Interviewer: The target is a perlucin-like protein from the scallop family, Pectinidae, possibly just one domain of it. Its sequence is: MWKYVFTIACLHNLVSVYCQTGSCRDGYTRHANSCYRFHHVELSWPESVTFCKATGSYLVRVETEAEHDFLKLKAKEMLGTYPLYSFWIGATDAVENGKWLWADILTRLVYTKWALGQPNNSPGEDCAGLYYQGGYDFGDWVCRTLLHPICEADLQVQGETVIG

The starting design is an 84-residue minibinder: NKKREKIEIEFAKYKLKFFDIFQEFVKKHGGSSDKSEDLLEEFLKKAVKFIKFLKNNEDADDDEIEEEFEEFKKDYKKYKKLLQ

Backbone model:
């Protein structure tokens, strides 16, 4: 009985195998197996890292074209209400110039899509974001620049507390 | 300007202390929530307001800077109280 109920619910929901067992906490939007929250506060890149961590999240990793396309769509939806925003993502080349890493897991970026003329790799432009004038493709900035963080979080299992 | 530098250092300390307060709230309640994340974001917007005041008012005298900093400290106390 339980097997059939679970299977039917997942078949009606075109979401991943987690459709019955995991969810995003309030304020986060689900896409595939991740949860995302766009923020209206402007922060430096290091403050954005800290902000996401403090809320049990991490500064977003853009790991696939599908994920990137979703983020572009959400960014465009926000523009209808707010000034033109660029957004911080969790990538930096501060350890070795020109070698971009996801800062929270210290792994090289595999997927990249830089806006035209980006990255410009000027000294001190060691932090990456979604560039609104580049159609939300990647750009690099001085890390002190105030941009808007996108926080990403794991799905919550029923009754499980998010660990920060 | 030594007064301005002193206020900027104090301001940075208030921001760090607020993150500590927020983290203690998160531990106490077993995680963050939509409402607690909103409170943190609203406080940080007040902090950004002060940063932009300093950037946009390089000619401000010590009294003007101190007055704006007192407004920020009122906001800090308000949001601290909501998390305690």

Where does it sit?

Designer: Its first two helices and their connecting loop face a target helix bearing E47, T50, F51, A54 and T55. The site also includes the target's strand residues R37 and H39, and loop residues R25 to Y28, H40 to L43, and L146. None of these binders has been made or tested; all structures and outcomes are computed.

Interviewer: What happens with Q23N/V48P in the binder?

Designer: The variant badly underperforms the starting design in silico. Q23 originally rests against the target's A54, and V48 grazes its E42 and L146, but the variant cannot be placed reliably. Proline may disrupt the second helix, though the two replacements aren't separated.

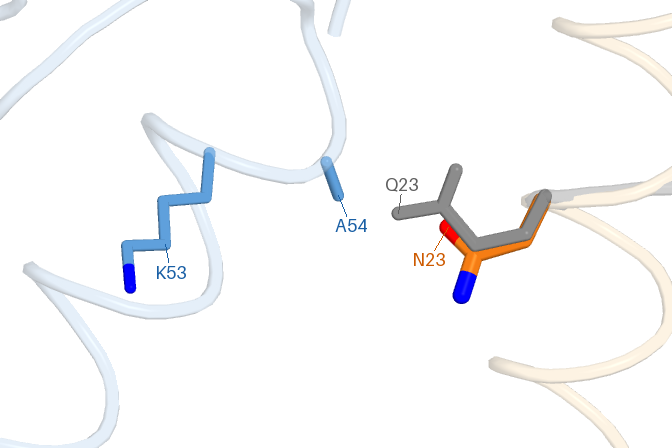
Q23N laid onto the earlier pose near the target's K53 and A54, with the old side chain gray, the new one orange and target residues blue. The close-ups each come from a single predicted structure, whose polar contacts are dashed; the discussion ignores those that don't recur across predictions.

Interviewer: What about S32V/I51Q?

Designer: The modelled interface improves, and this becomes the running best. In the binder's loop, valine gives up serine's hydrogen bond to the backbone of the target's T55 but stays against that residue. The new Q51 brushes the target's E47 and L146, where isoleucine has no steady contact. The binder's E37 gains contacts with the target's R37 and H39, while Q23 loses its own. Neither replacement can take sole credit.

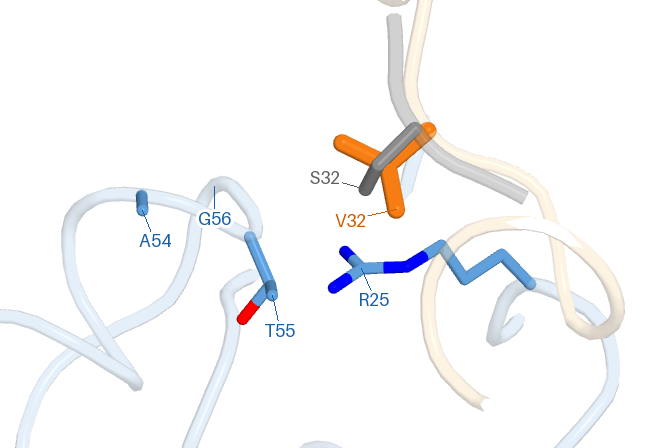
S32V beside the target's R25, A54, T55 and G56.

Interviewer: And F22H/V48A/E58P on that design?

Designer: Together they are predicted to be very harmful. F22, in the first helix, covers the target's A54 and T55; the smaller, more polar histidine reaches only A54. Alanine at 48 keeps just a glancing contact with the target's E42, and loop position 58 has no steady contact either way. Lost nonpolar coverage is a plausible cause.

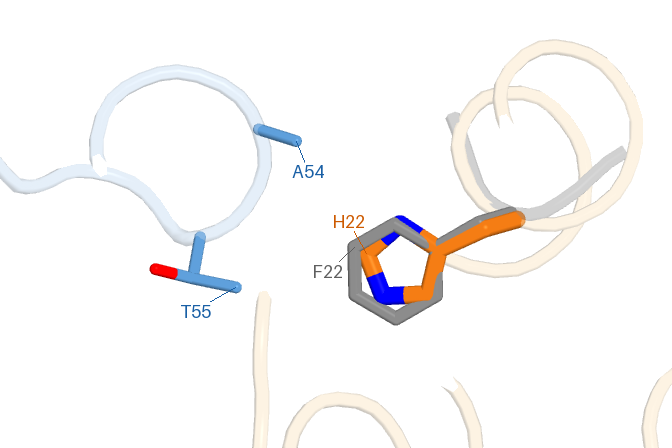
F22H beside the target's A54 and T55.

Interviewer: How does E41L fare?

Designer: It is expected to be a much weaker binder. E41, in the second helix, hydrogen-bonds to the target's H39 and the backbone of H40 and V41, while lying against H39, V41 and F51. Leucine's side chain cannot hydrogen-bond, and no dependable pose emerges. I infer that this spot needs more than nonpolar bulk.

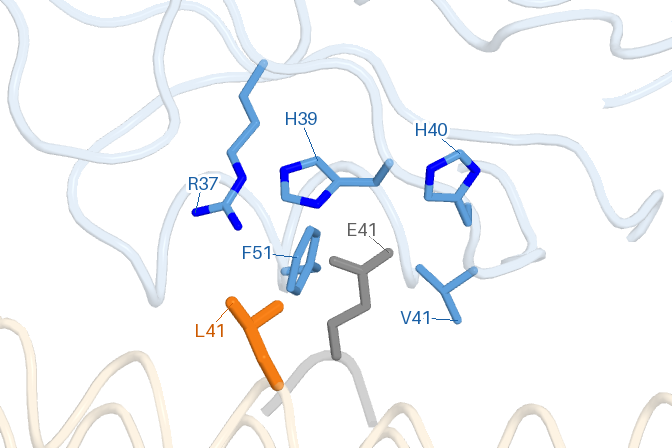
E41L with the target's R37, H39, H40, V41 and F51.

Interviewer: Suppose the replacements are E37D/E41Q.

Designer: The pair is predicted to be harmless, with no gain, so the running best stands. The binder's E37 forms salt bridges with the target's R25 and R37 and hydrogen bonds with Y28 and H39. The shorter aspartate keeps only the bridge to R37, and Q41 merely skims the target's R37 and H39. But the binder shifts: its L16 meets the target's E47 and T50, and its F19 trades A54 for L43. These contacts may offset the losses, which include those of the binder's D34.

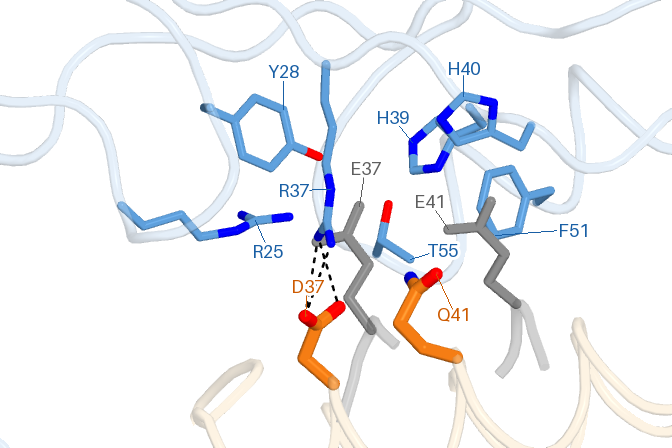
E37D/E41Q among the target's R25, Y28, R37, H39 and H40.

Interviewer: What does L44Q do?

Designer: The modelled interface deteriorates sharply. L44, in the second helix, nestles against the target's L43 and F51. Glutamine instead hydrogen-bonds to the backbone of the target's E42, in a different pose. A polar amide seems a poor partner for that hydrophobic patch.

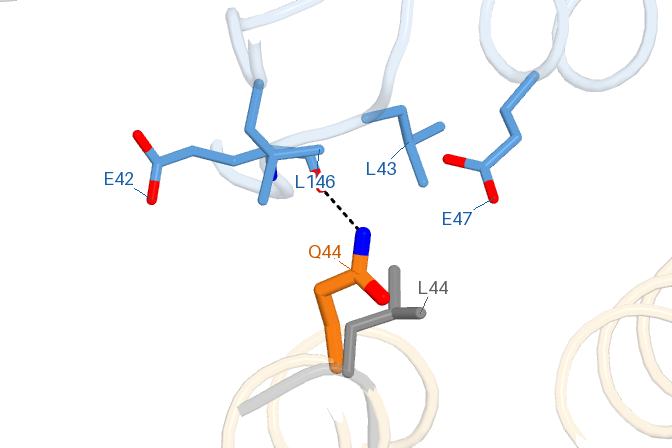
L44Q near the target's E42, L43, E47 and L146, with the old binder laid onto the new pose.

Interviewer: How about F19M/E41Q?

Designer: This variant falls far short of the running best in silico. F19 lies on the target's T50 and A54, and E41 supplies its hydrogen bonds; after the replacements, the placement is uncertain. Q41 is tolerated alongside D37, which casts suspicion on losing the aromatic ring, but glutamine might behave differently here.

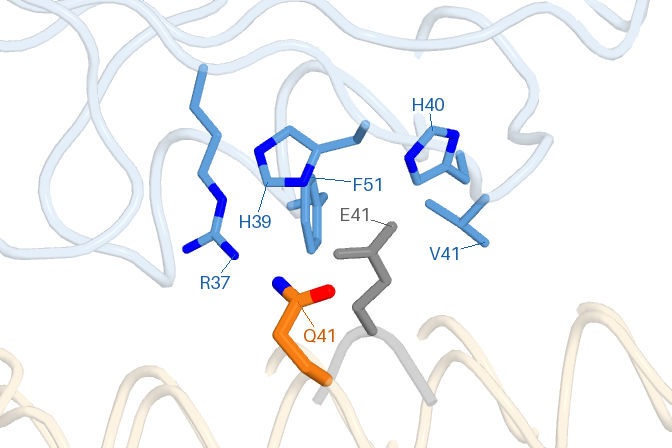
E41Q with the target's R37, H39, H40, V41 and F51.

Interviewer: And E37R/L40F/L44R?

Designer: A far weaker binder is expected, with no convincing pose. Arginine at 37 would face the target's R25 and R37, turning attraction into repulsion. L40 and L44 both touch the target's F51, so one replacement adds bulk there and the other adds charge. Any of the three could contribute.

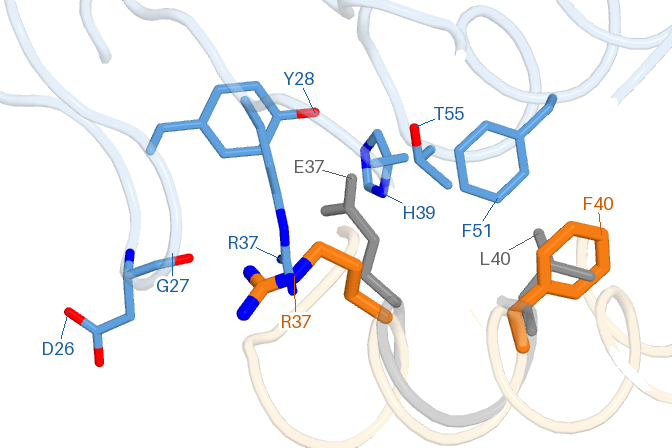
E37R/L40F laid onto the earlier pose near the target's Y28, R37, H39, F51 and T55.

Interviewer: What comes of D34P/L40Q?

Designer: The combination is predicted to be severely harmful. D34, early in the second helix, touches the target's D26 and pairs with its R37. Proline removes that charge and constrains the backbone, while glutamine puts a polar group by the target's F51. With no trustworthy pose, I can't divide the blame.

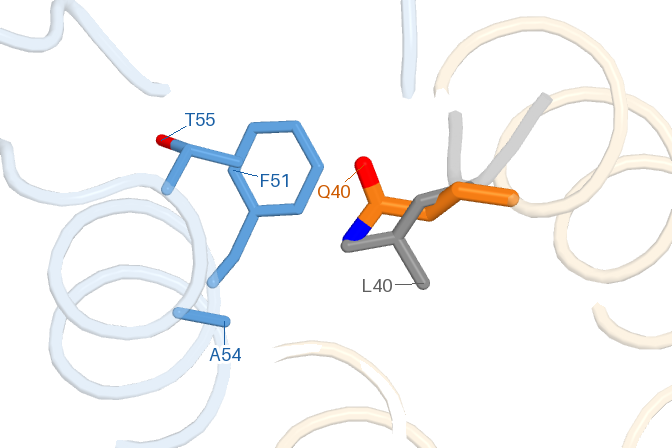
L40Q near the target's F51, A54 and T55.

Interviewer: What about F19W/D34Y/L44Y?

Designer: In silico, it underperforms by a wide margin and finds no clear placement. All three positions touch the target in the running best, and all grow. Crowding is possible, as is a cost for burying tyrosine's hydroxyl by the target's L43 and F51.

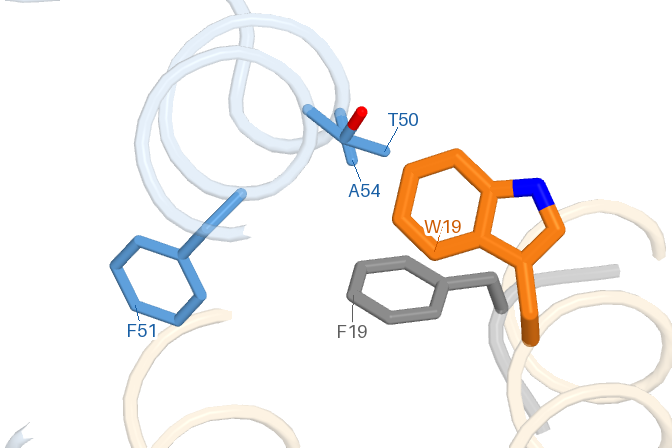
F19W by the target's T50, F51 and A54.

Interviewer: And K15L/F19A/V32S?

Designer: The modelled interface deteriorates greatly, leaving no reliable pose. Leucine cannot keep K15's salt bridge with the target's E47, and alanine removes the ring that covers T50 and A54. Serine at 32 is compatible with the starting pose, so the first-helix replacements are likelier causes.

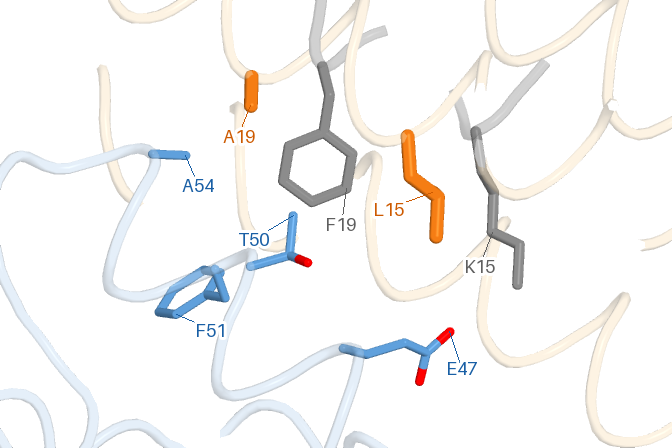
F19A/K15L facing the target's E47, T50, F51 and A54.

Interviewer: What does L44F do?

Designer: It outperforms the running best in silico and takes its place. Phenylalanine keeps leucine's partners, the target's L43 and F51. The binder's Q23 also regains the target's A54, and its Q51 settles against L146. The larger ring probably fills the patch better while staying nonpolar, unlike glutamine.

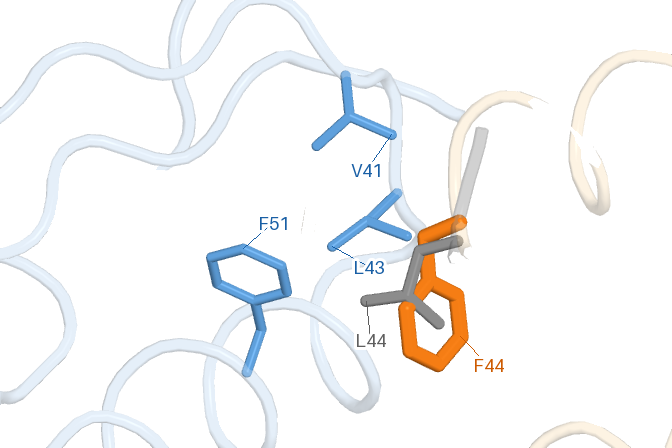
L44F with the target's V41, L43 and F51.

Interviewer: How does K6E fare?

Designer: It is predicted to be harmless but no help, and isn't kept. Neither side chain at this first-helix position steadily contacts the target, which probably explains why reversing the charge matters so little.

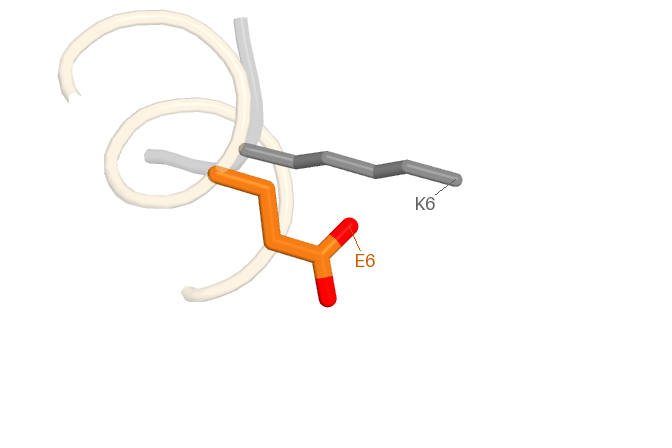
K6E, with no target residue close enough to be drawn.

Interviewer: What about G30L/F44W/Q51W?

Designer: This is expected to bind far more weakly, and its position on the target is unresolved. Tryptophan may be too large against the target's L43 and F51, or beside L146, where the binder's Q51 sits. G30 has no steady target contact, but the loop may need its flexibility.

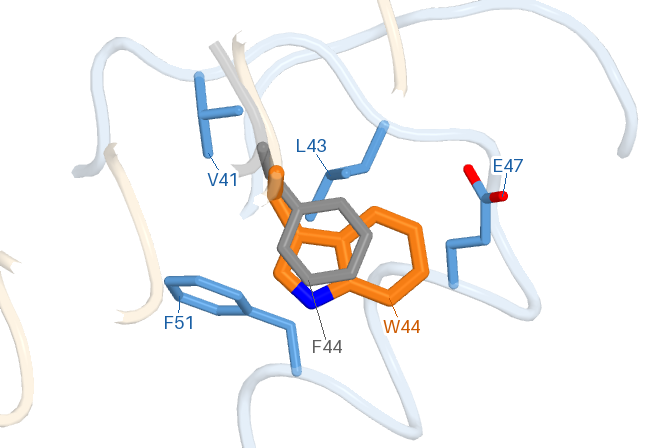
F44W near the target's V41, L43, E47 and F51.

Interviewer: And K45M/K52R?

Designer: The modelled interface is about as good as before, so the running best stays. On the second helix, methionine retains K45's contact with the target's V41 but loses H40. Arginine preserves K52's salt bridge with the target's E42, suggesting that either positive side chain serves.

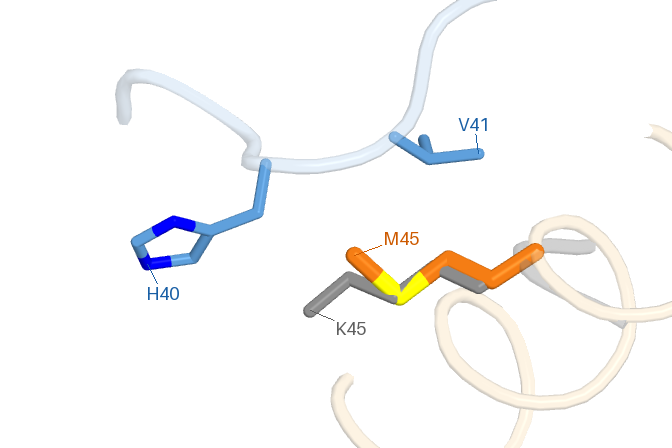
K45M beside the target's H40 and V41.

Interviewer: What happens with A12E/D34L/K35E?

Designer: The set is predicted to be helpful and becomes the running best. Leucine at 34 still touches the target's D26, removing an acid from beside an acid, but forfeits the salt bridge to the target's R37. Position 12 goes from no steady contact to a like charge near the target's E47, and position 35 makes no steady contact before or after. These contacts don't readily explain the gain, and no replacement is isolated.

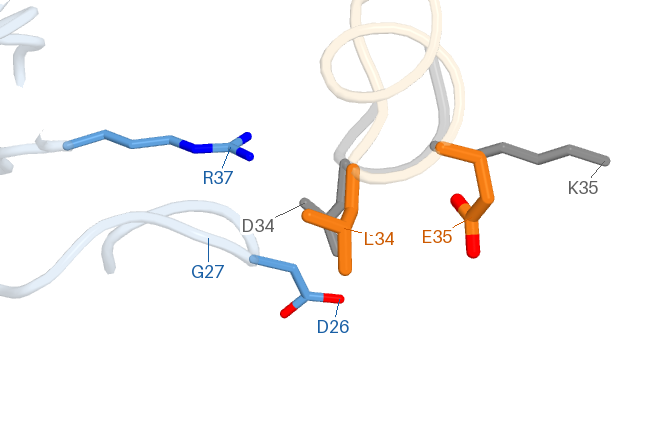
D34L/K35E near the target's D26, G27 and R37.

Interviewer: Which design is best overall?

Designer: The one carrying A12E/S32V/D34L/K35E/L44F/I51Q. It is expected to be a much stronger binder than the start, and its interface is modelled with confidence: NKKREKIEIEFEKYKLKFFDIFQEFVKKHGGVSLESEDLLEEFFKKAVKFQKFLKNNEDADDDEIEEEFEEFKKDYKKYKKLLQ

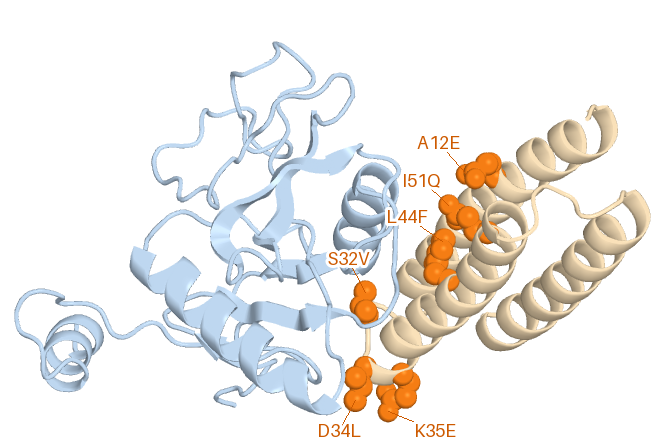
The final complex, with the target pale blue, the binder pale orange and side chains that differ from the start as orange spheres.

Interviewer: So what does this target want from a binder?

Designer: The predictions favor a nonpolar center: the binder's F19 and F22 along the target's T50 to T55, with L40 and F44 around its F51 and L43. Phenylalanine at 44 is the one gain traced to a single replacement.

Beside that center, they favor the binder's E41 hydrogen-bonding to the target's H39 and neighboring backbone, and its acidic E37 and D38 facing the target's arginines, although D37 with Q41 is tolerated in a shifted pose. Positive side chains at binder positions 15 and 52 pair with the target's E47 and E42.

The predictions disfavor leucine at binder position 41 and glutamine at 44. Less certainly, since these replacements come in combinations, they argue against shrinking F19 or F22, tryptophan or tyrosine in the center, positive charge at 37 or 44, and proline in the second helix.